A phenylalanine on a strand of the target, a phage major capsid protein, is the most distinctive residue of this site. The starting design, an 87-residue minibinder, meets its ring with side chains from an N-terminal loop and from helices 1 and 4.

Target sequence: MAVIKEKDFENNQKLAELKLEADDLGIDYAKNIGLQNLQKKIDGAKGEKAKAKEMKPKKLTDAQVSKLKATSLSKVRIVNMNKENASATTVFSGVHNMKIDLARVIPLNMDIALEEALIQDVEKRMMLIPEAIIGKNGSPTGNFKFVEVPEYAVVRL

Starting binder sequence: GNETMHDLYSKEERRAVDELLERFIQDGVKDPRLREDPRRARRELIREYERRLGGKRFSKLQLRFFKANFRQAIELIEYRRRLAAQQ

Predicted complex (target, then binder):
Amino acid sequence: MAVIKEKDFENNQKLAELKLEADDLGIDYAKNIGLQNLQKKIDGAKGEKAKAKEMKPKKLTDAQVSKLKATSLSKVRIVNMNKENASATTVFSGVHNMKIDLARVIPLNMDIALEEALIQDVEKRMMLIPEAIIGKNGSPTGNFKFVEVPEYAVVRL
Amino acid sequence: GNETMHDLYSKEERRAVDELLERFIQDGVKDPRLREDPRRARRELIREYERRLGGKRFSKLQLRFFKANFRQAIELIEYRRRLAAQQ
């Protein structure tokens, strides 16, 4: 039976403390990592954080912010609401300007990731449907008005 | 400004493009020969568009969108054929 030295106990406790600190920092390490190597990883991660804090974040122009928002992906399902085109399986969408040049053939009735600019292009599409005019007594008058309703339903997931 | 397919095409023009490319996709999934000469296929779709719209031609930017969407239609045909072949 080997005698446990006091220094061995202190090293094991220090290693456990460093592992907790590494876990808080999100550092990956081997389960059998040594004290020196773990300390080196911790010091390196702290140095990266300090260096990142010293660097000023680049200020994005309004155009760069607009492009990032327009090209960001959202999960959606696009449903065709136009009964006259009920057999369609796709819808075409496109956006063009000096910063963005996107065009997609978008499958209908499927969960997809789609750029926000294209989602908005599809969302703008309207159709006219007839709606019966209801008289004072709650009965149809025999006349119709046309109302604008969305041609496509965009379900955000 | 943004130039979107919604703002650039009238409703009638957009419907014609959607219907022509939808038919092209469905036919192309069933018959691989439709993709053997994509420039000819594109020209035939453009001619049909003009016929449906009384001889009205695409504007320059409308044509740019149509060419990009045609390219995407070919990619979708290829994707759907691969999916069908996995069965």

All structures and binding outcomes here are computational predictions, not experimental measurements. Every mutation is in the binder, and each design is compared with the working design, the best so far.

## Design 1: position 25

p.Ile25Lys ranks far lower. Ile25, in helix 1, only grazes target Phe92 and Val105, and the lysine variant has no reliable pose. A charge is probably hard to accommodate beside these nonpolar groups.

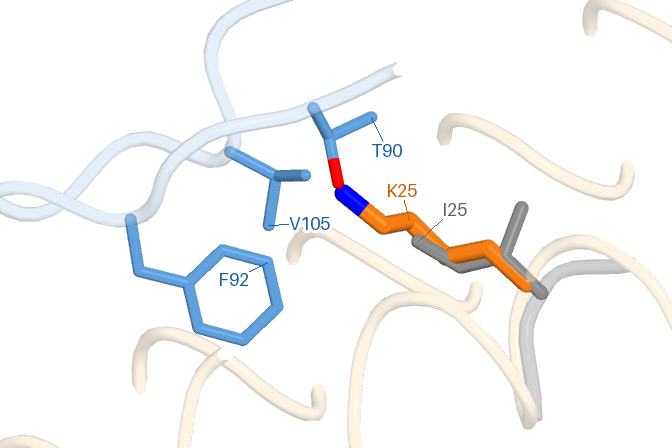
p.Ile25Lys, overlaid on the earlier pose, near target Thr90, Phe92 and Val105, with the old side chain gray, the new one orange and target residues blue. Dashes in these pictures mark polar contacts in a single prediction; the text follows the consensus of the predictions, so the two can differ.

## Design 2: positions 22 and 72

p.Glu22Val + p.Gln72Leu is predicted to weaken binding. Glu22 in helix 1 hydrogen-bonds to target Thr89 and Thr90, while Gln72 in helix 4 rests on target Arg104 and Val105. The variant cannot be placed with confidence. Valine cannot make glutamate's hydrogen bonds, but either mutation could be responsible.

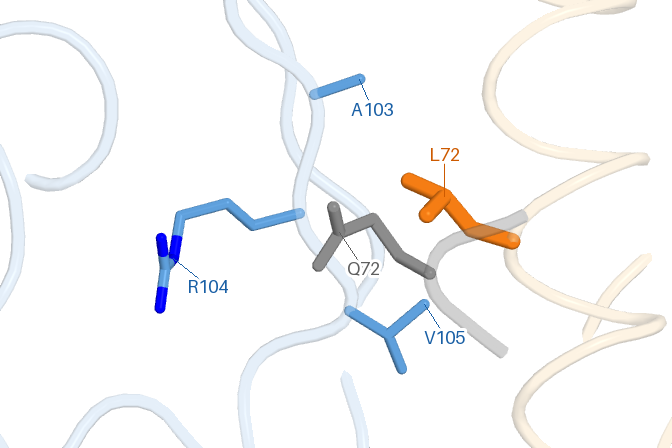
p.Gln72Leu with target Ala103, Arg104 and Val105.

## Design 3: position 72

p.Gln72Glu leaves predicted affinity essentially unchanged. Glutamate, nearly identical in shape, lies against target Arg104 and Val105 as glutamine does, and forms no salt bridge with the arginine. Gln72 stays.

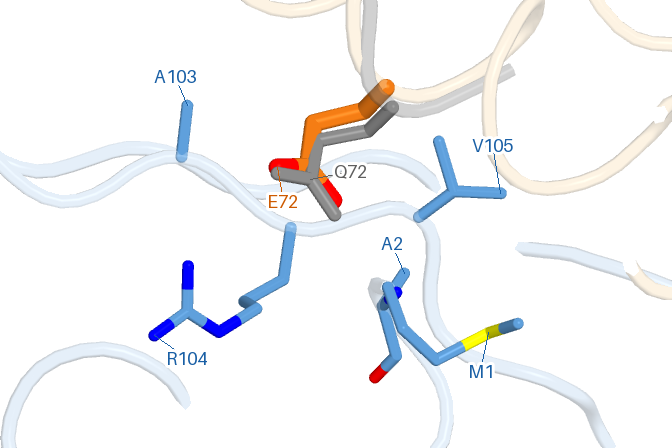
p.Gln72Glu with target Ala103, Arg104 and Val105.

## Design 4: positions 6 and 65

p.His6Tyr + p.Phe65Trp is favored by the calculation. In the loop, Tyr6 keeps histidine's contacts with target Asp121, Lys124 and Arg125. In helix 4, Trp65 covers target Gly94, Val95 and His96 as phenylalanine does, but also reaches Ala103 and hydrogen-bonds to Asp101. Binder Gln72 gains a hydrogen bond to the target Ala103 backbone.

The larger ring and its NH donor offer a plausible explanation, although the two mutations are not separated. Both enter the working design.

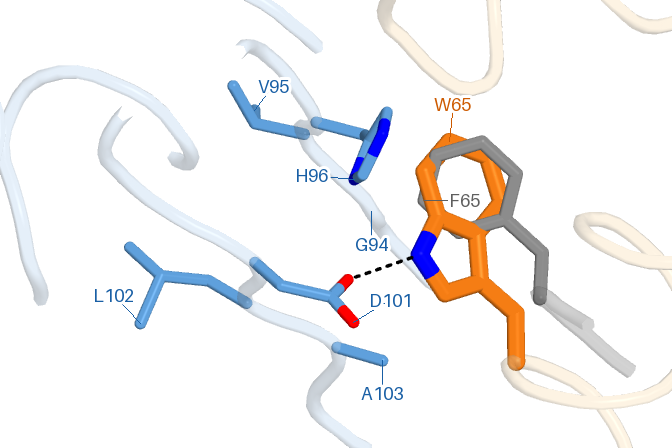
p.Phe65Trp with target Gly94, Val95, His96, Asp101 and Ala103.

## Design 5: position 3

p.Glu3Lys ranks about level with the working design. This loop residue pairs with target His96 through a backbone-to-backbone hydrogen bond, which survives the charge reversal and probably explains the tolerance. Lysine adds packing on His96, while binder Met5 loses touch with target Gly94. Glu3 is retained.

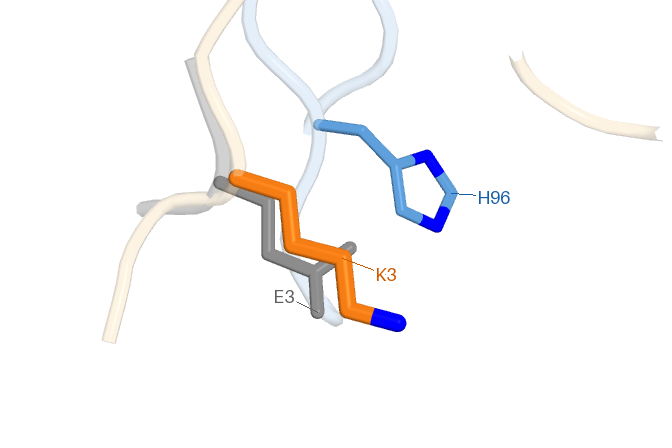
p.Glu3Lys beside target His96.

## Design 6: position 75

With p.Glu75Tyr, predicted affinity decreases. Glu75 in helix 4 sits against the like-charged target Asp8, so removing its charge might seem helpful, yet the variant's pose is uncertain. The contacts do not explain the loss.

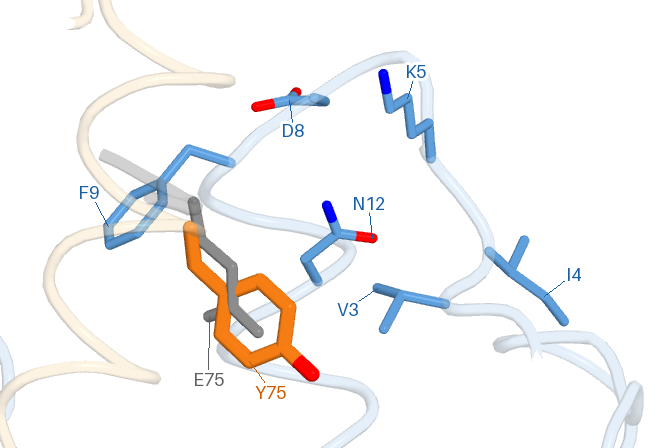
p.Glu75Tyr near target Lys5, Asp8, Phe9 and Asn12.

## Design 7: position 65

p.Trp65His is strongly disfavored by the calculation. Tryptophan spans target Gly94 to His96 and Ala103 and bonds to Asp101; with histidine, no dependable pose emerges. Histidine can also donate a hydrogen bond, so the broad nonpolar surface that tryptophan and phenylalanine offer is probably what it lacks.

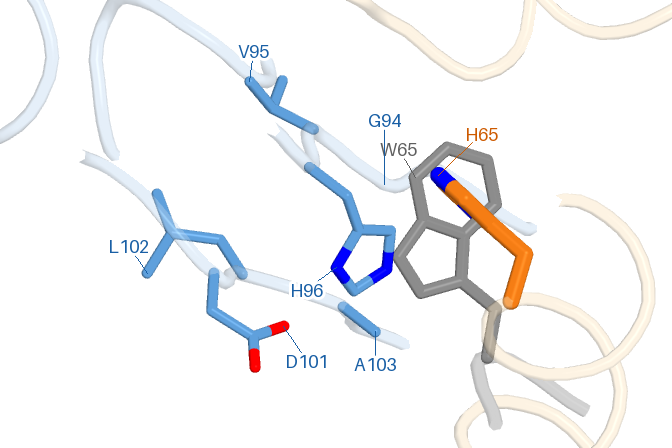
p.Trp65His with target Gly94, Val95, His96, Asp101 and Ala103.

## Design 8: position 69

p.Asn69Phe is predicted to strengthen binding greatly. Asn69 in helix 4 touches only target Phe92. Phenylalanine keeps that contact and extends to Ser93, Ala103, Arg104 and Val105, apparently filling a largely nonpolar patch that the small amide leaves uncovered. Phe69 joins the working design.

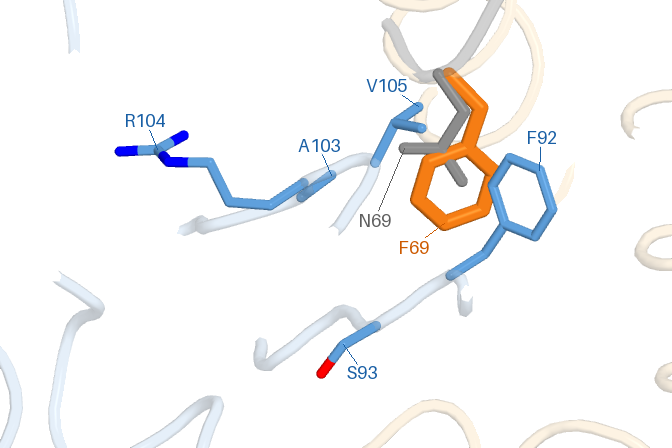
p.Asn69Phe among target Phe92, Ser93, Ala103, Arg104 and Val105.

## Design 9: positions 64 and 76

Predicted affinity decreases sharply with p.Arg64His + p.Leu76Ile, both in helix 4. Arg64 hydrogen-bonds to target His96 and forms a salt bridge with Asp101; histidine contacts only Asp101, through packing and a hydrogen bond. Residue 76 shifts from target Phe9 to Val105. Binder Trp65 also loses its bond to target Asp101, and binder Glu22 its bond to the target Thr90 backbone. The missing salt bridge is a likely cost, but the blame cannot be assigned to one mutation.

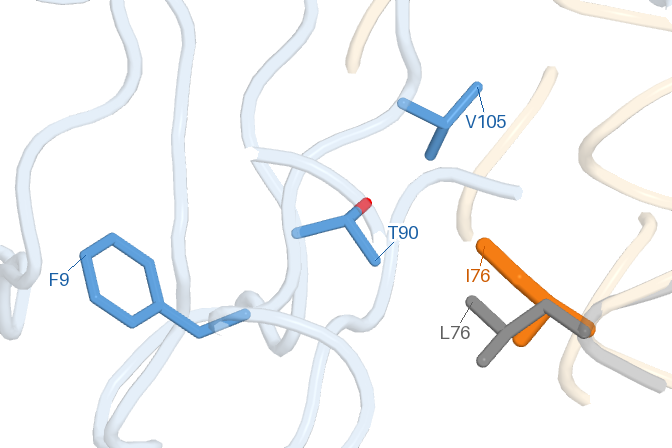
p.Leu76Ile with target Phe9, Thr90 and Val105.

## Design 10: position 25

p.Ile25Leu ranks lower. Isoleucine brushes target Thr90, Phe92 and Val105, whereas leucine retains only a faint contact with Thr90. Since both are hydrophobic and equal in size, shape seems to matter here as well as the absence of charge.

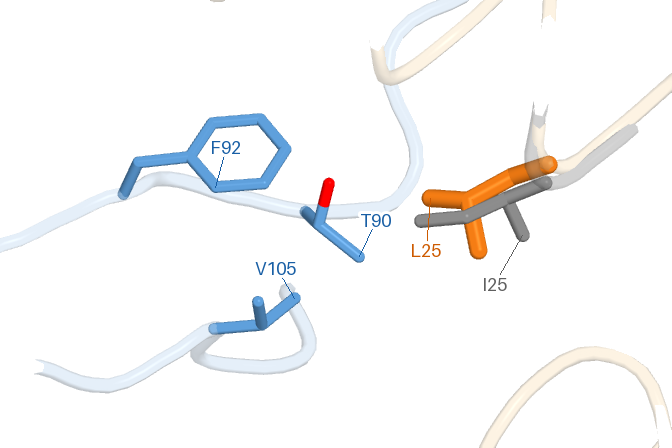
p.Ile25Leu with target Thr90, Phe92 and Val105.

## Design 11: position 76

The calculation disfavors p.Leu76Phe. Leucine leans on target Phe9, and phenylalanine adds Thr90 and Pro107 to that contact. The wider reach does not account for the drop, though the ring may fit awkwardly. Leu76 remains.

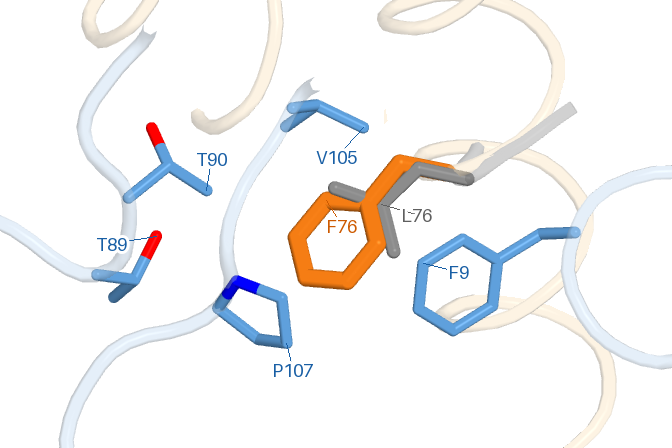
p.Leu76Phe with target Phe9, Thr90 and Pro107.

## Design 12: position 18

With p.Asp18Glu, predicted affinity increases. In the working design, Asp18 in helix 1 hardly reaches target Phe92; glutamate packs against it, presumably thanks to its extra methylene. Binder Gln26 gains a hydrogen bond to the target Ser87 backbone, while binder Thr4 loses its bonds to target Asp121 and Lys124, so the gain may not be purely local. Glu18 is carried forward.

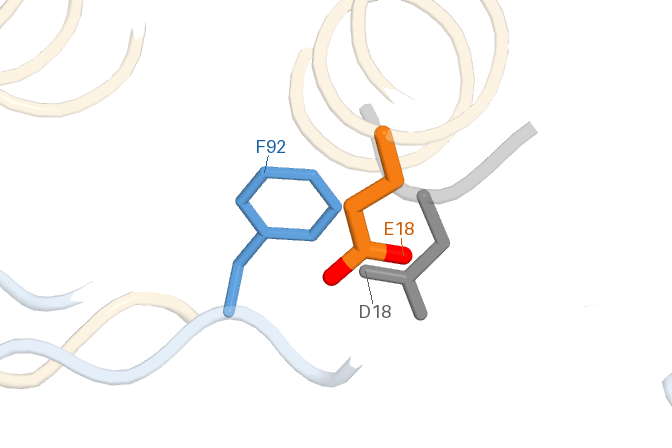
p.Asp18Glu beside target Phe92.

## Design 13: position 22

p.Glu22Asn is predicted to weaken binding. Glutamate hydrogen-bonds to both the side chains and the backbone of target Thr89 and Thr90. Asparagine packs on target Ala88 and Phe92 but bonds only to the Thr90 side chain. The shorter, neutral amide seems unable to sustain the network, and binder Arg14 also comes close to the like-charged target Arg125.

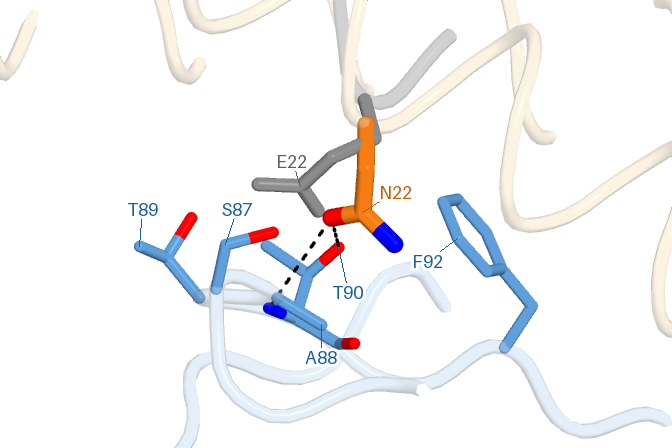
p.Glu22Asn with target Ala88, Thr89, Thr90 and Phe92.

## Design 14: position 2

p.Asn2Gln makes no appreciable difference to the ranking. Either amide at this loop position lies on target Val95 and hydrogen-bonds to Asn97, suggesting room for the extra length. Asn2 stays.

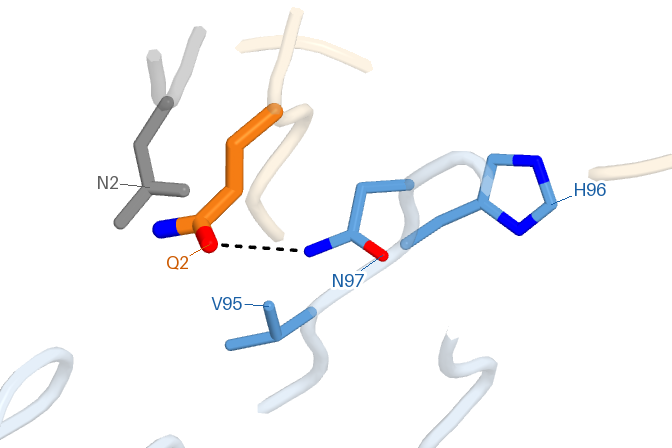
p.Asn2Gln with target Val95, His96 and Asn97.

## Design 15: positions 3 and 69

p.Glu3Val + p.Phe69Leu ranks about the same as the working design. Val3 preserves the backbone bond to target His96 and adds packing on it. Leu69 loses target Ser93 but still covers Phe92, Ala103, Arg104 and Val105. Hydrophobic bulk may therefore matter more than aromaticity at 69, although the two mutations could offset each other. Neither is adopted.

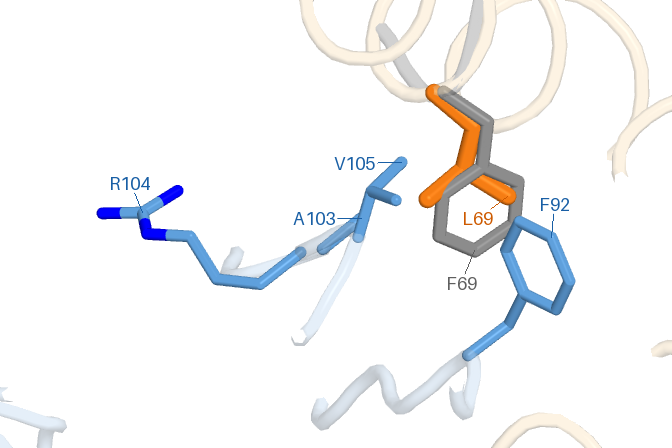
p.Phe69Leu with target Phe92, Ala103, Arg104 and Val105, the old binder overlaid on the new pose.

## The final design

The best overall is design 12, carrying p.His6Tyr + p.Asp18Glu + p.Phe65Trp + p.Asn69Phe. It ranks far higher than the start, and its interface is predicted with confidence.

Final binder sequence: GNETMYDLYSKEERRAVEELLERFIQDGVKDPRLREDPRRARRELIREYERRLGGKRFSKLQLRWFKAFFRQAIELIEYRRRLAAQQ

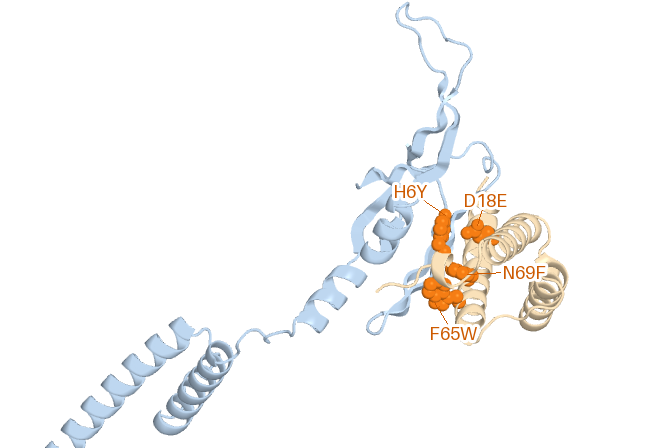
The final complex, with the target pale blue, the binder pale orange and side chains that differ from the start as orange spheres.

## What the target wants

The predictions favor nonpolar cover across the target's strands. Binder position 69 calls for a sizeable hydrophobic residue over target Phe92, Ala103 and Val105: phenylalanine, or possibly leucine. Position 65 calls for a large aromatic over target Gly94 to His96, with tryptophan also bonding to Asp101. Binder Met5, Glu18, Leu21 and, more lightly, Ile25 complete the surroundings of target Phe92.

Around this core, the modelled interface uses binder Glu22 to bond to target Thr89 and Thr90, binder Arg64 to pair with target Asp101, and the backbone of binder residue 3 to meet target His96. Position 3 tolerates varied side chains, and positions 2 and 72 accept close polar relatives.

The calculations argue against lysine or leucine at 25, histidine at 65, asparagine at 22 or 69, tyrosine at 75 and phenylalanine at 76. Changes at 22 and 72, or at 64 and 76, are also disfavored in the pairs tried. Adding contacts or removing a like charge does not by itself guarantee higher predicted affinity.